# Tuning a minibinder against a dihydrodipicolinate synthase family protein

The starting design is a 75-residue helical minibinder that sits against a largely helical patch of a dihydrodipicolinate synthase family protein from a Rhodothermaceae bacterium. Every structure and outcome here is a computed prediction, not a measurement.

Target sequence: MSQVTGTSVLTASLTPFNQDLKIDHDRLGAHVHWLLERGAMGVVLMGTTGEANSLSVVERKQALDAVLDAGVDPGHLIVGTGCCALTDTVDLTKHALGTGVQRMLILPPFYYKNVSEDGLFASYDHLLQSIGSTRIRVYLYHFPKMSATPIAPNLVERLIQAYPENIAGFKDSSGDLGSIRAMIRNFPDIQVFAGSEHFLLDTLRAGGAGCISATANVTSPMVAHLLANWESPEADLLQERLSRIRKAVEQWPMIAVLKSLMQDLTGRDAWMNLRPPLSPLPPNEAKRCIQLYKTVFTAATRSPYSHR

Starting binder: MSYRDIERFVKRAFPDFSDNAQTIITEATEYLRVENPDITFEEFVEYIRSLMPGGREFTPSERERFRAVYEEFFL

Computed backbone of the complex, before any changes:
């Protein structure tokens, strides 16, 4: 059997806030359940889309606890625990492990730019030695456009050699299919996820694990349907549909547009709340993005946009 | 008529528009062909204008290019 343990599509969950900009724990729990019911095979909490870098360590612990208290199986979760302060990453990761979650998405520390590869290795090495658990499954989070701190293939190789039971995967948010294919080819023993459903079909055909997607907050059933049918004659059409929707949504800041779409889908105005420095779309842009999404969704799927 | 046929025509008609603007025109054209095939030219242009960033009016030259799209896909 391939060292890839299975294929999966996961949604990078949004984090809903109340009007006072505190995390709405009940809505977060309900949202995670809703994503899983609509076909997500897992949910990533507190990644980029979850506004993780706008949340304190205490808030991130409480959000995870609330999702689990809502009855979500920890086996369906990947938790973003990467922080710039190494001791915060250790603290969050230990908390998540203590809840029964084993899969962590870990962005490298990114504030100090141009650090050495040895320095990056040392930060992951110290984390894994401090954790000491054989159960942790680390997904290395490569997002060079956001972090300006790429995770190069040599670093991945060194980490796998040092921690073959703990380095479980790689999320490739580079936007580069060549990078995704190279990572799959070079590291057959880990799960390589594309960071966008735009690359889902190509990733699956190359032997990758699937995708982790922000837009899946609103398109989860379509992403799941492509995963279920990627070897069928219709696979290219299914991918084209997803890609058209993704392209339309990408003209706005991603978190703000997705929250506008969630407000429209659910009728819940609280979905519009973002923490500064992120801002909700202005009313005219919110109206425009909702109309464009409906236009593209209907054109791509030959189905009316649904508020259900 | 395929999405790709519309896309190719739009790219030729609006080579100076951004990729996002070309995408909006393409998607709106495919949508309207199915959902409102009897749309008038003025309604077609207004629909597209409402989807564009900033909601700007189109120049007479730009409107002639929209007329070419309209004639190709609705008439």
């Amino acid at each position: 059997m391939s060292q890839v343990t299975g294929t999966s599509v996961l949604t990078a969950s949004l984090t809903p806030f109340n009007q006072d900009l505190k995390i709405d724990h009940d809505r977060l729990g309900a949202h995670v359940h809703w994503l899983l019911e609509r076909g997500a095979m897992g949910v990533v909490l507190m990644g980029t889309t979850g506004e993780a870098n706008s949340l304190s360590v205490v808030e991130r612990k409480q959000a995870l606890d609330a999702v689990l208290d809502a009855g979500v199986d920890p086996g369906h979760l990947i938790v973003g625990t990467g922080c710039c302060a190494l001791t915060d990453t250790v603290d969050l990761t230990k908390h998540a492990l203590g809840t029964g979650v084993q899969r962590m998405l870990i962005l490298p520390p990114f504030y100090y730019k141009n650090v050495s590869e040895d320095g990056l290795f040392a930060s992951y090495d110290h984390l894994l030695q401090s954790i000491g658990s054989t159960r942790i499954r680390v997904y290395l989070y490569h997002f060079p456009k956001m972090s300006a701190t790429p995770i190069a293939p040599n670093l991945v190789e060194r980490l796998i050699q040092a921690y073959p039971e703990n380095i479980a995967g790689f999320k490739d948010s580079s936007g580069d299919l060549g990078s995704i294919r190279a990572m799959i080819r070079n590291f057959p023993d880990i799960q390589v996820f594309a960071g966008s459903e735009h690359f889902l079909l190509d990733t699956l055909r190359a032997g990758g694990a699937g995708c982790i997607s922000a837009t899946a907050n609103v398109t989860s059933p379509m992403v799941a349907h492509l995963l279920a049918n990627w070897e069928s004659p219709e696979a290219d059409l299914l991918q084209e549909r997803l890609s058209r929707i993704r392209k339309a949504v990408e003209q706005w800041p991603m978190i703000a547009v997705l929250k506008s779409l969630m407000q429209d889908l659910t009728g819940r105005d609280a979905w519009m709340n973002l923490r500064p420095p992120l801002s909700p779309l202005p009313p005219n842009e919110a109206k425009r993005c909702i109309q464009l999404y409906k236009t593209v969704f209907t054109a791509a799927t030959r189905s009316p946009y649904s508020h259900r | 008529m395929s999405y790709r046929d519309i896309e190719r025509f739009v790219k030729r008609a609006f080579p100076d528009f951004s990729d996002n603007a070309q995408t909006i025109i393409t998607e709106a054209t495919e949508y309207l062909r199915v959902e409102n095939p009897d749309i008038t030219f003025e309604e077609f242009v207004e629909y597209i204008r409402s989807l564009m960033p900033g909601g700007r009016e189109f120049t007479p030259s730009e409107r002639e290019r929209f007329r070419a799209v309209y004639e190709e896909f609705f008439l």

Below, positions up to 75 belong to the binder, and those from 240 upward to the target.

Binder helix 2 supplies most of the interface. D19, E27 and E30 form salt bridges with the target's basic K247, R244 and R302, while T23, I24 and Y31 lie against its surface. From helix 3, Y47 hydrogen bonds to T295 and L51 rests on Q291 and L292. In helix 1, Y3 touches R244 and R4 pairs with E240. This design is our first lead.

## Round 1: What does V34->R do near the end of helix 2?

Result: V34->R underperforms the current lead in silico. Valine only grazes the target's R302. Arginine lies against it and hydrogen bonds to the backbone of A299, but the E30 salt bridge with R302 disappears. The added positive charge may unsettle that pairing.

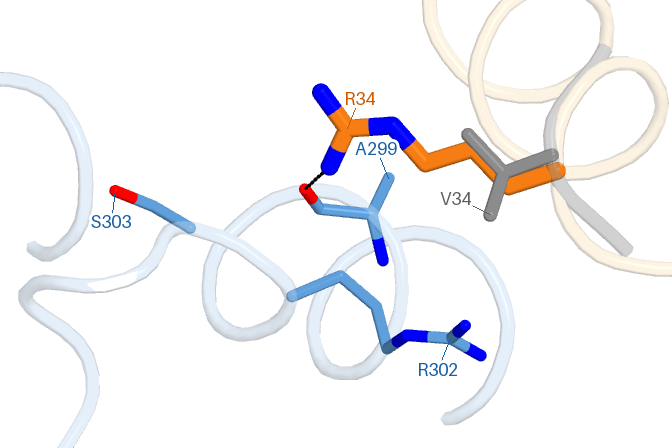
V34->R near target A299, R302 and S303, with the old side chain gray, the new one orange and target residues blue. In every panel, a dashed line is a polar contact in that particular model; a bond that most other predictions lack is treated as absent in the text.

## Round 2: How does Y31->R fare?

Result: In silico, Y31->R underperforms by a wide margin. Tyrosine covers the target's T295 and T298, whereas the arginine variant cannot be placed reliably. A flexible, charged chain is probably a poor substitute for a flat ring.

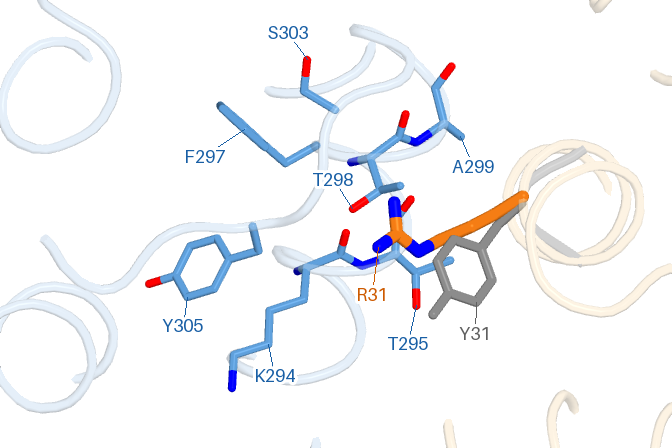
Y31->R laid onto the earlier pose, near target T295, T298 and A299.

## Round 3: What happens with E35->N?

Result: The mutation underperforms in silico. Glutamate rests against the target's T298, while asparagine hydrogen bonds to R302. Again E30 loses its salt bridge with R302, and a neutral hydrogen bond may not make up for it.

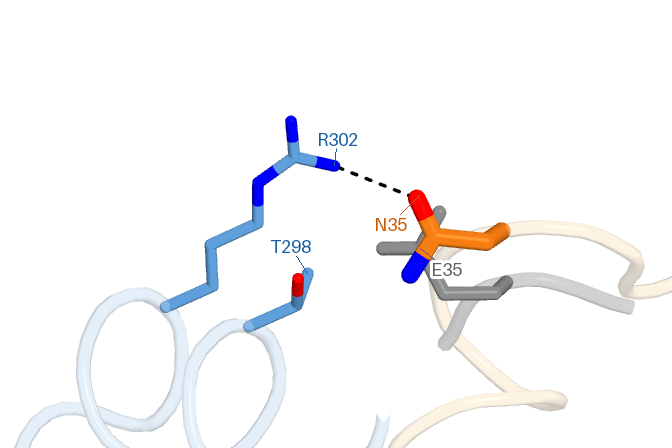
E35->N beside target T298 and R302.

## Round 4: What comes of I24->F?

Result: I24->F underperforms heavily in silico. Isoleucine makes a hydrophobic contact with the target's L292, but with phenylalanine no dependable binding position emerges. The ring may not suit the space available.

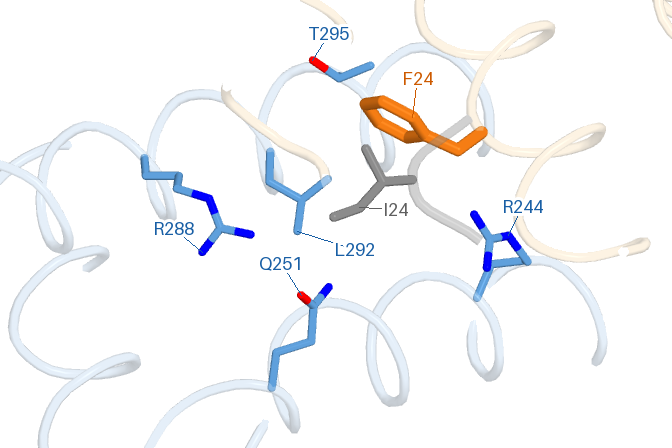
I24->F near target Q251, L292 and T295.

## Round 5: How does helix 3 respond to L51->Y?

Result: This variant falls far behind the current lead in silico. Leucine nestles against the target's Q291 and L292, and its backbone hydrogen bonds to R288. Tyrosine leaves the placement uncertain, perhaps because its rigid ring cannot reproduce that fit.

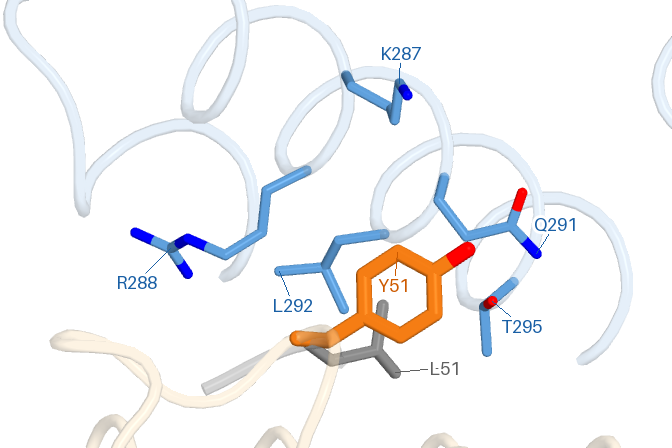
L51->Y laid onto the earlier pose, near target R288, Q291 and L292.

## Round 6: Where does Y31->I leave the design?

Result: Y31->I sharply underperforms in silico. As with arginine, there is no trustworthy model of the complex. Hydrophobicity alone seems insufficient, which suggests that T295 and T298 favor tyrosine's broad face.

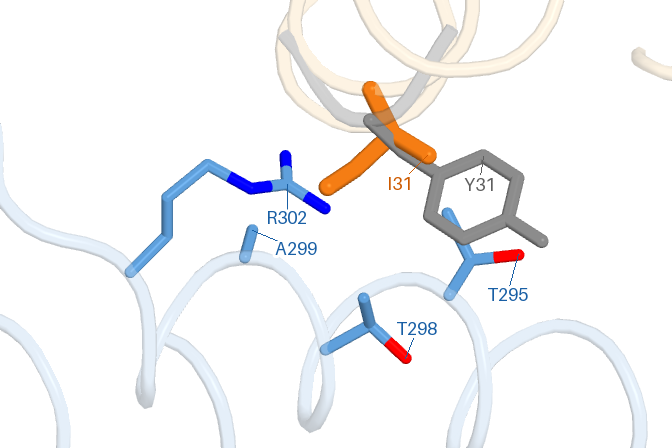
Y31->I near target T295, T298, A299 and R302.

## Round 7: What is the effect of L51->K?

Result: The lysine variant underperforms by a long way in silico, with no well-defined binding position. Where leucine offers a branched hydrocarbon to L292, lysine brings a charge that prefers water and may also repel the target's R288.

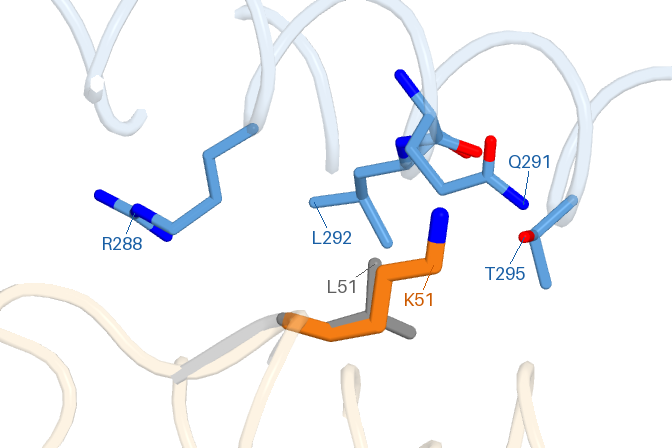
L51->K laid onto the earlier pose, near target R288, Q291 and L292.

## Round 8: Does R33->A make a difference?

Result: R33->A outperforms in silico and becomes the current lead. Neither residue touches the target consistently, so contacts do not explain the gain. Alanine may steady helix 2, or shedding a positive charge may help opposite a basic surface.

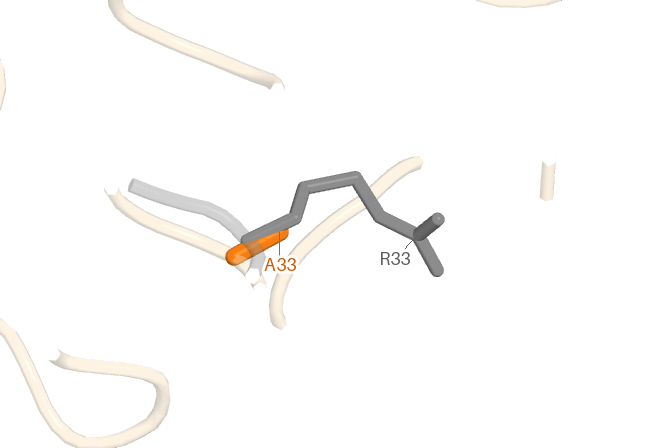
R33->A, with no target residue close enough to draw.

## Round 9: How does L51->E compare?

Result: L51->E greatly underperforms in silico. An acid might seem a natural partner for the target's R288, yet this complex cannot be modelled with confidence either. With both charges faring badly, losing leucine's fit against Q291 and L292 is the likelier cause.

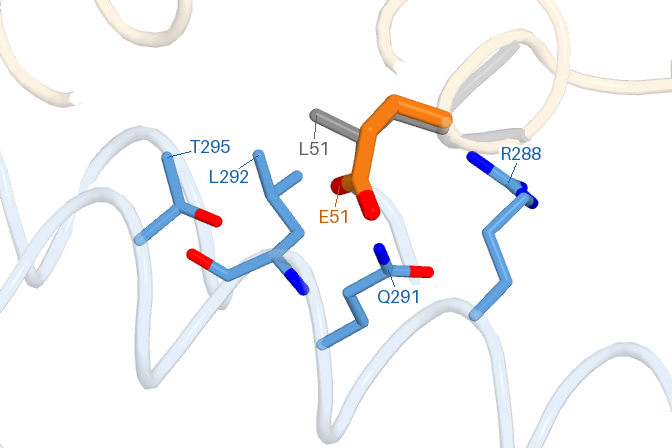
L51->E laid onto the earlier pose, near target R288, Q291 and L292.

## Round 10: What does S50->D change?

Result: S50->D roughly ties the current lead in silico and is not kept. Serine's hydrogen bond to the target's Q291 gives way to a faint contact with R288, so that bond appears dispensable.

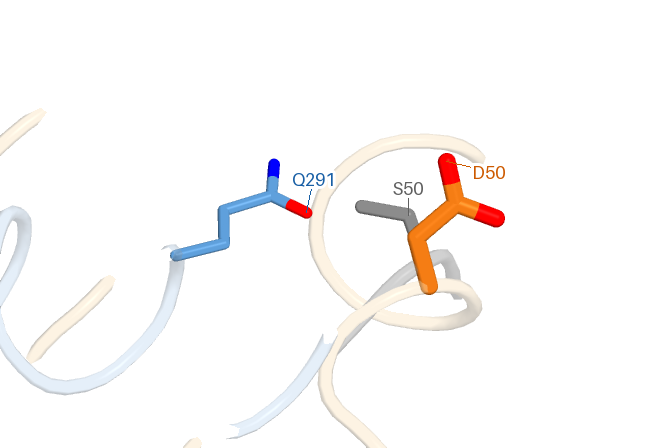
S50->D beside target Q291.

## Round 11: What follows from T23->F?

Result: In silico, T23->F outperforms by a large margin and takes over as the current lead, carrying A33 with it. Threonine hydrogen bonds to and leans on the target's K247. Phenylalanine gives up that bond but spreads across R244, K247, A248 and V296.

Arginine and lysine have long hydrocarbon stems beneath their charged tips. Together with alanine and valine, they probably form a hydrophobic shelf that the ring covers much better than threonine can.

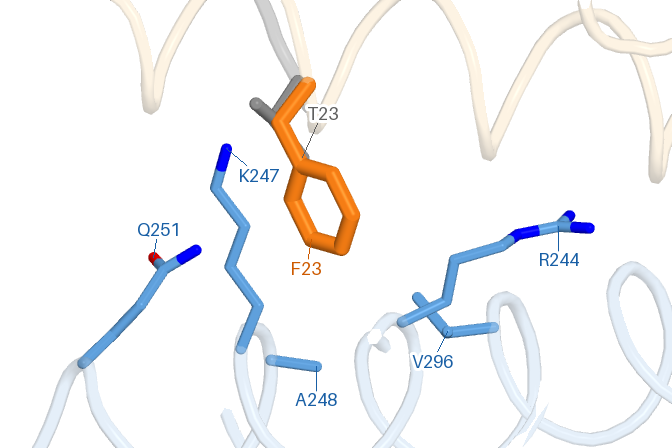
T23->F among target R244, K247, A248, Q251 and V296.

## Round 12: How does A28->I play out?

Result: This mutation underperforms severely in silico. Both side chains only brush the target's T295, but contacts shift elsewhere. The D19–K247 salt bridge, the E35–T298 contact and L51's backbone bond to R288 vanish. I24 reaches Q251, the S50 backbone bonds to R288, and R49 approaches that like-charged residue. The extra bulk may disturb how the binder's helices sit together.

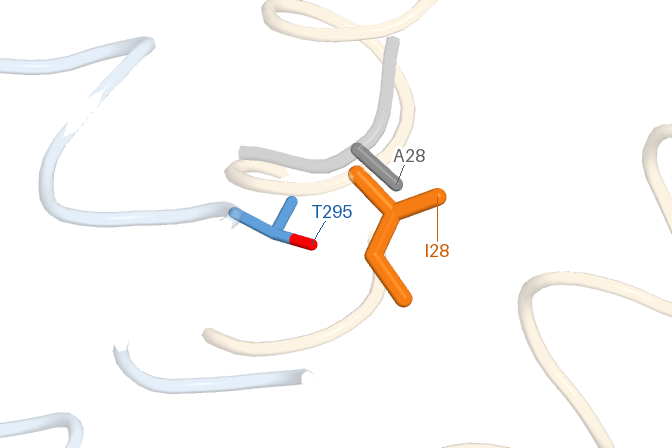
A28->I beside target T295.

## Round 13: What does S50->N do?

Result: S50->N outperforms in silico, so the current lead now holds A33, F23 and N50. Asparagine drops serine's bond to Q291 and only skims R288. Meanwhile I24 gains contact with Q251, P53 moves from R288 to W252, L51 loses its backbone bond, and R49 comes near the positive R288.

Aspartate makes the same local trade without a gain, albeit in an earlier lead. The benefit may therefore come from a reseating of the interface, though the contacts leave this open.

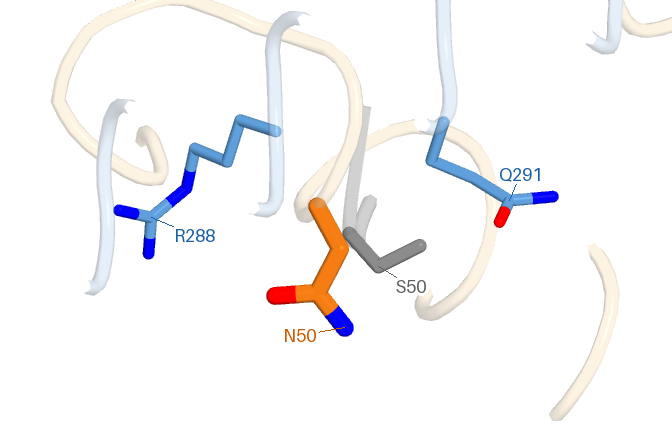
S50->N near target R288 and Q291.

## Round 14: How does the isomer swap I24->L fare?

Result: I24->L underperforms dramatically in silico. Isoleucine now touches both Q251 and L292 on the target, while leucine keeps only L292. The two have the same size and similar chemistry, so the position of the branch seems to matter.

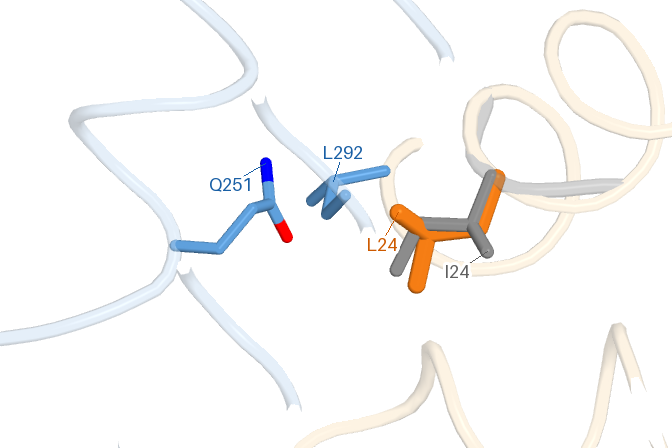
I24->L near target Q251 and L292.

## Round 15: What happens in helix 1 with R4->A?

Result: The alanine variant underperforms in silico. R4 pairs with the target's E240 in the starting design, but has no steady partner in the current lead, and neither does alanine. I24 loses touch with Q251, hinting at an indirect effect. Removing an arginine is evidently no general recipe.

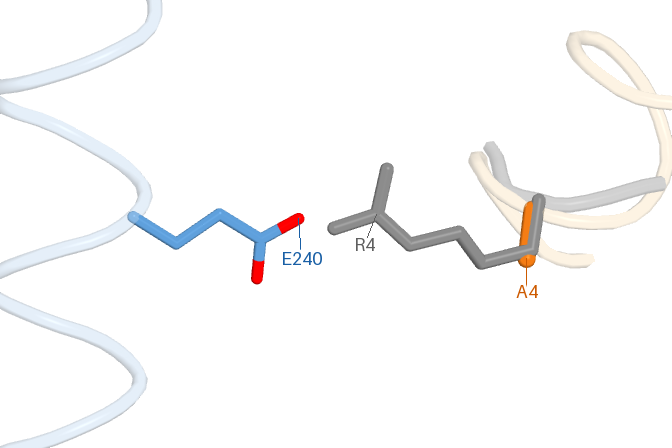
R4->A near target E240.

## Round 16: What does L51->F bring?

Result: In silico, L51->F trails the current lead by far. Phenylalanine keeps leucine's contacts with Q291 and L292, and the N50 backbone gains a bond to R288. However, N20 loses its hydrogen bond to Q251, and I24 leaves both Q251 and L292. The ring may pry helix 2 away, which again points to leucine's particular fit.

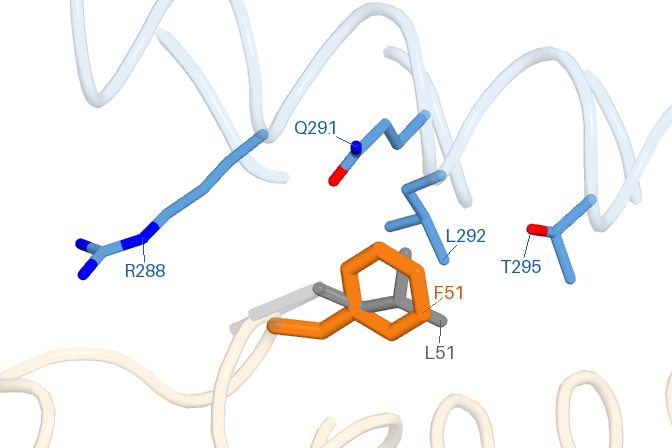
L51->F among target R288, Q291, L292 and T295.

## Round 17: What is the outcome of I24->Q?

Result: I24->Q strongly underperforms in silico, and the binder adopts a different pose. Instead of resting on Q251 and L292, glutamine hydrogen bonds to S303 and the backbone of T301. Isoleucine's hydrophobic fit probably helps hold the original arrangement.

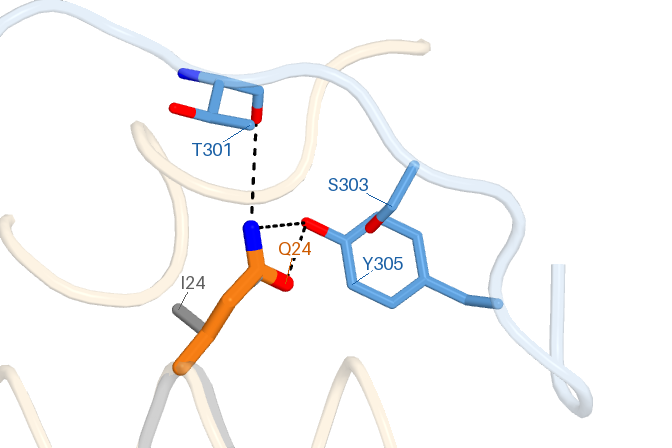
I24->Q with the old binder laid onto the new pose, near target T301, S303 and Y305.

## The overall best design

The best design is the round 13 lead, T23->F + R33->A + S50->N. It far outperforms the starting design in silico, and its interface is predicted with confidence.

Final binder: MSYRDIERFVKRAFPDFSDNAQFIITEATEYLAVENPDITFEEFVEYIRNLMPGGREFTPSERERFRAVYEEFFL

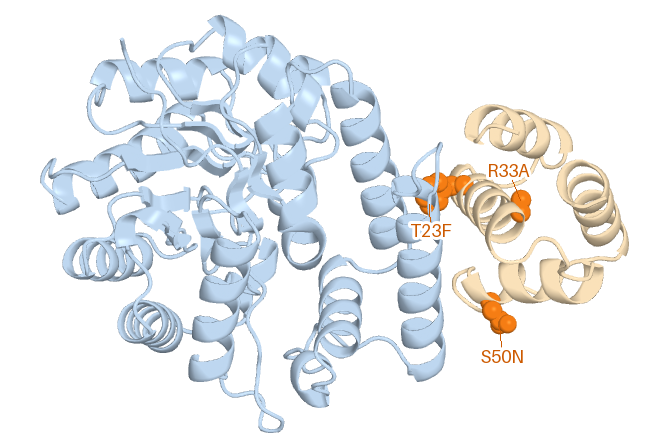
The final complex, with the target pale blue, the binder pale orange and side chains that differ from the start as orange spheres.

## What this target wants from a binder

The predictions favor a closely fitted hydrophobic center. An aromatic ring at binder position 23 covers the target's R244, K247, A248 and V296. Isoleucine at 24 meets Q251 and L292, leucine at 51 meets Q291 and L292, and tyrosine at 31 lies over T295 and T298. Every replacement tried at 24, 31 and 51 carries a large predicted penalty.

Around that center, the final model pairs acids with the target's arginines: E27 and E30 with R244, and E35 with R302. N20 hydrogen bonds to Q251, and Y47 to Q291 and T295. Of these, only E35 is tested by mutation, and it is preferred to asparagine. At the margins, the predictions favor alanine at 33, asparagine at 50 and arginine at 4, for less certain reasons.

They disfavor bulk at 28, arginine at 34, rings at 24 or 51, and charged or amide side chains in place of the central hydrophobic residues. Even a swap as mild as isoleucine to leucine can be costly here.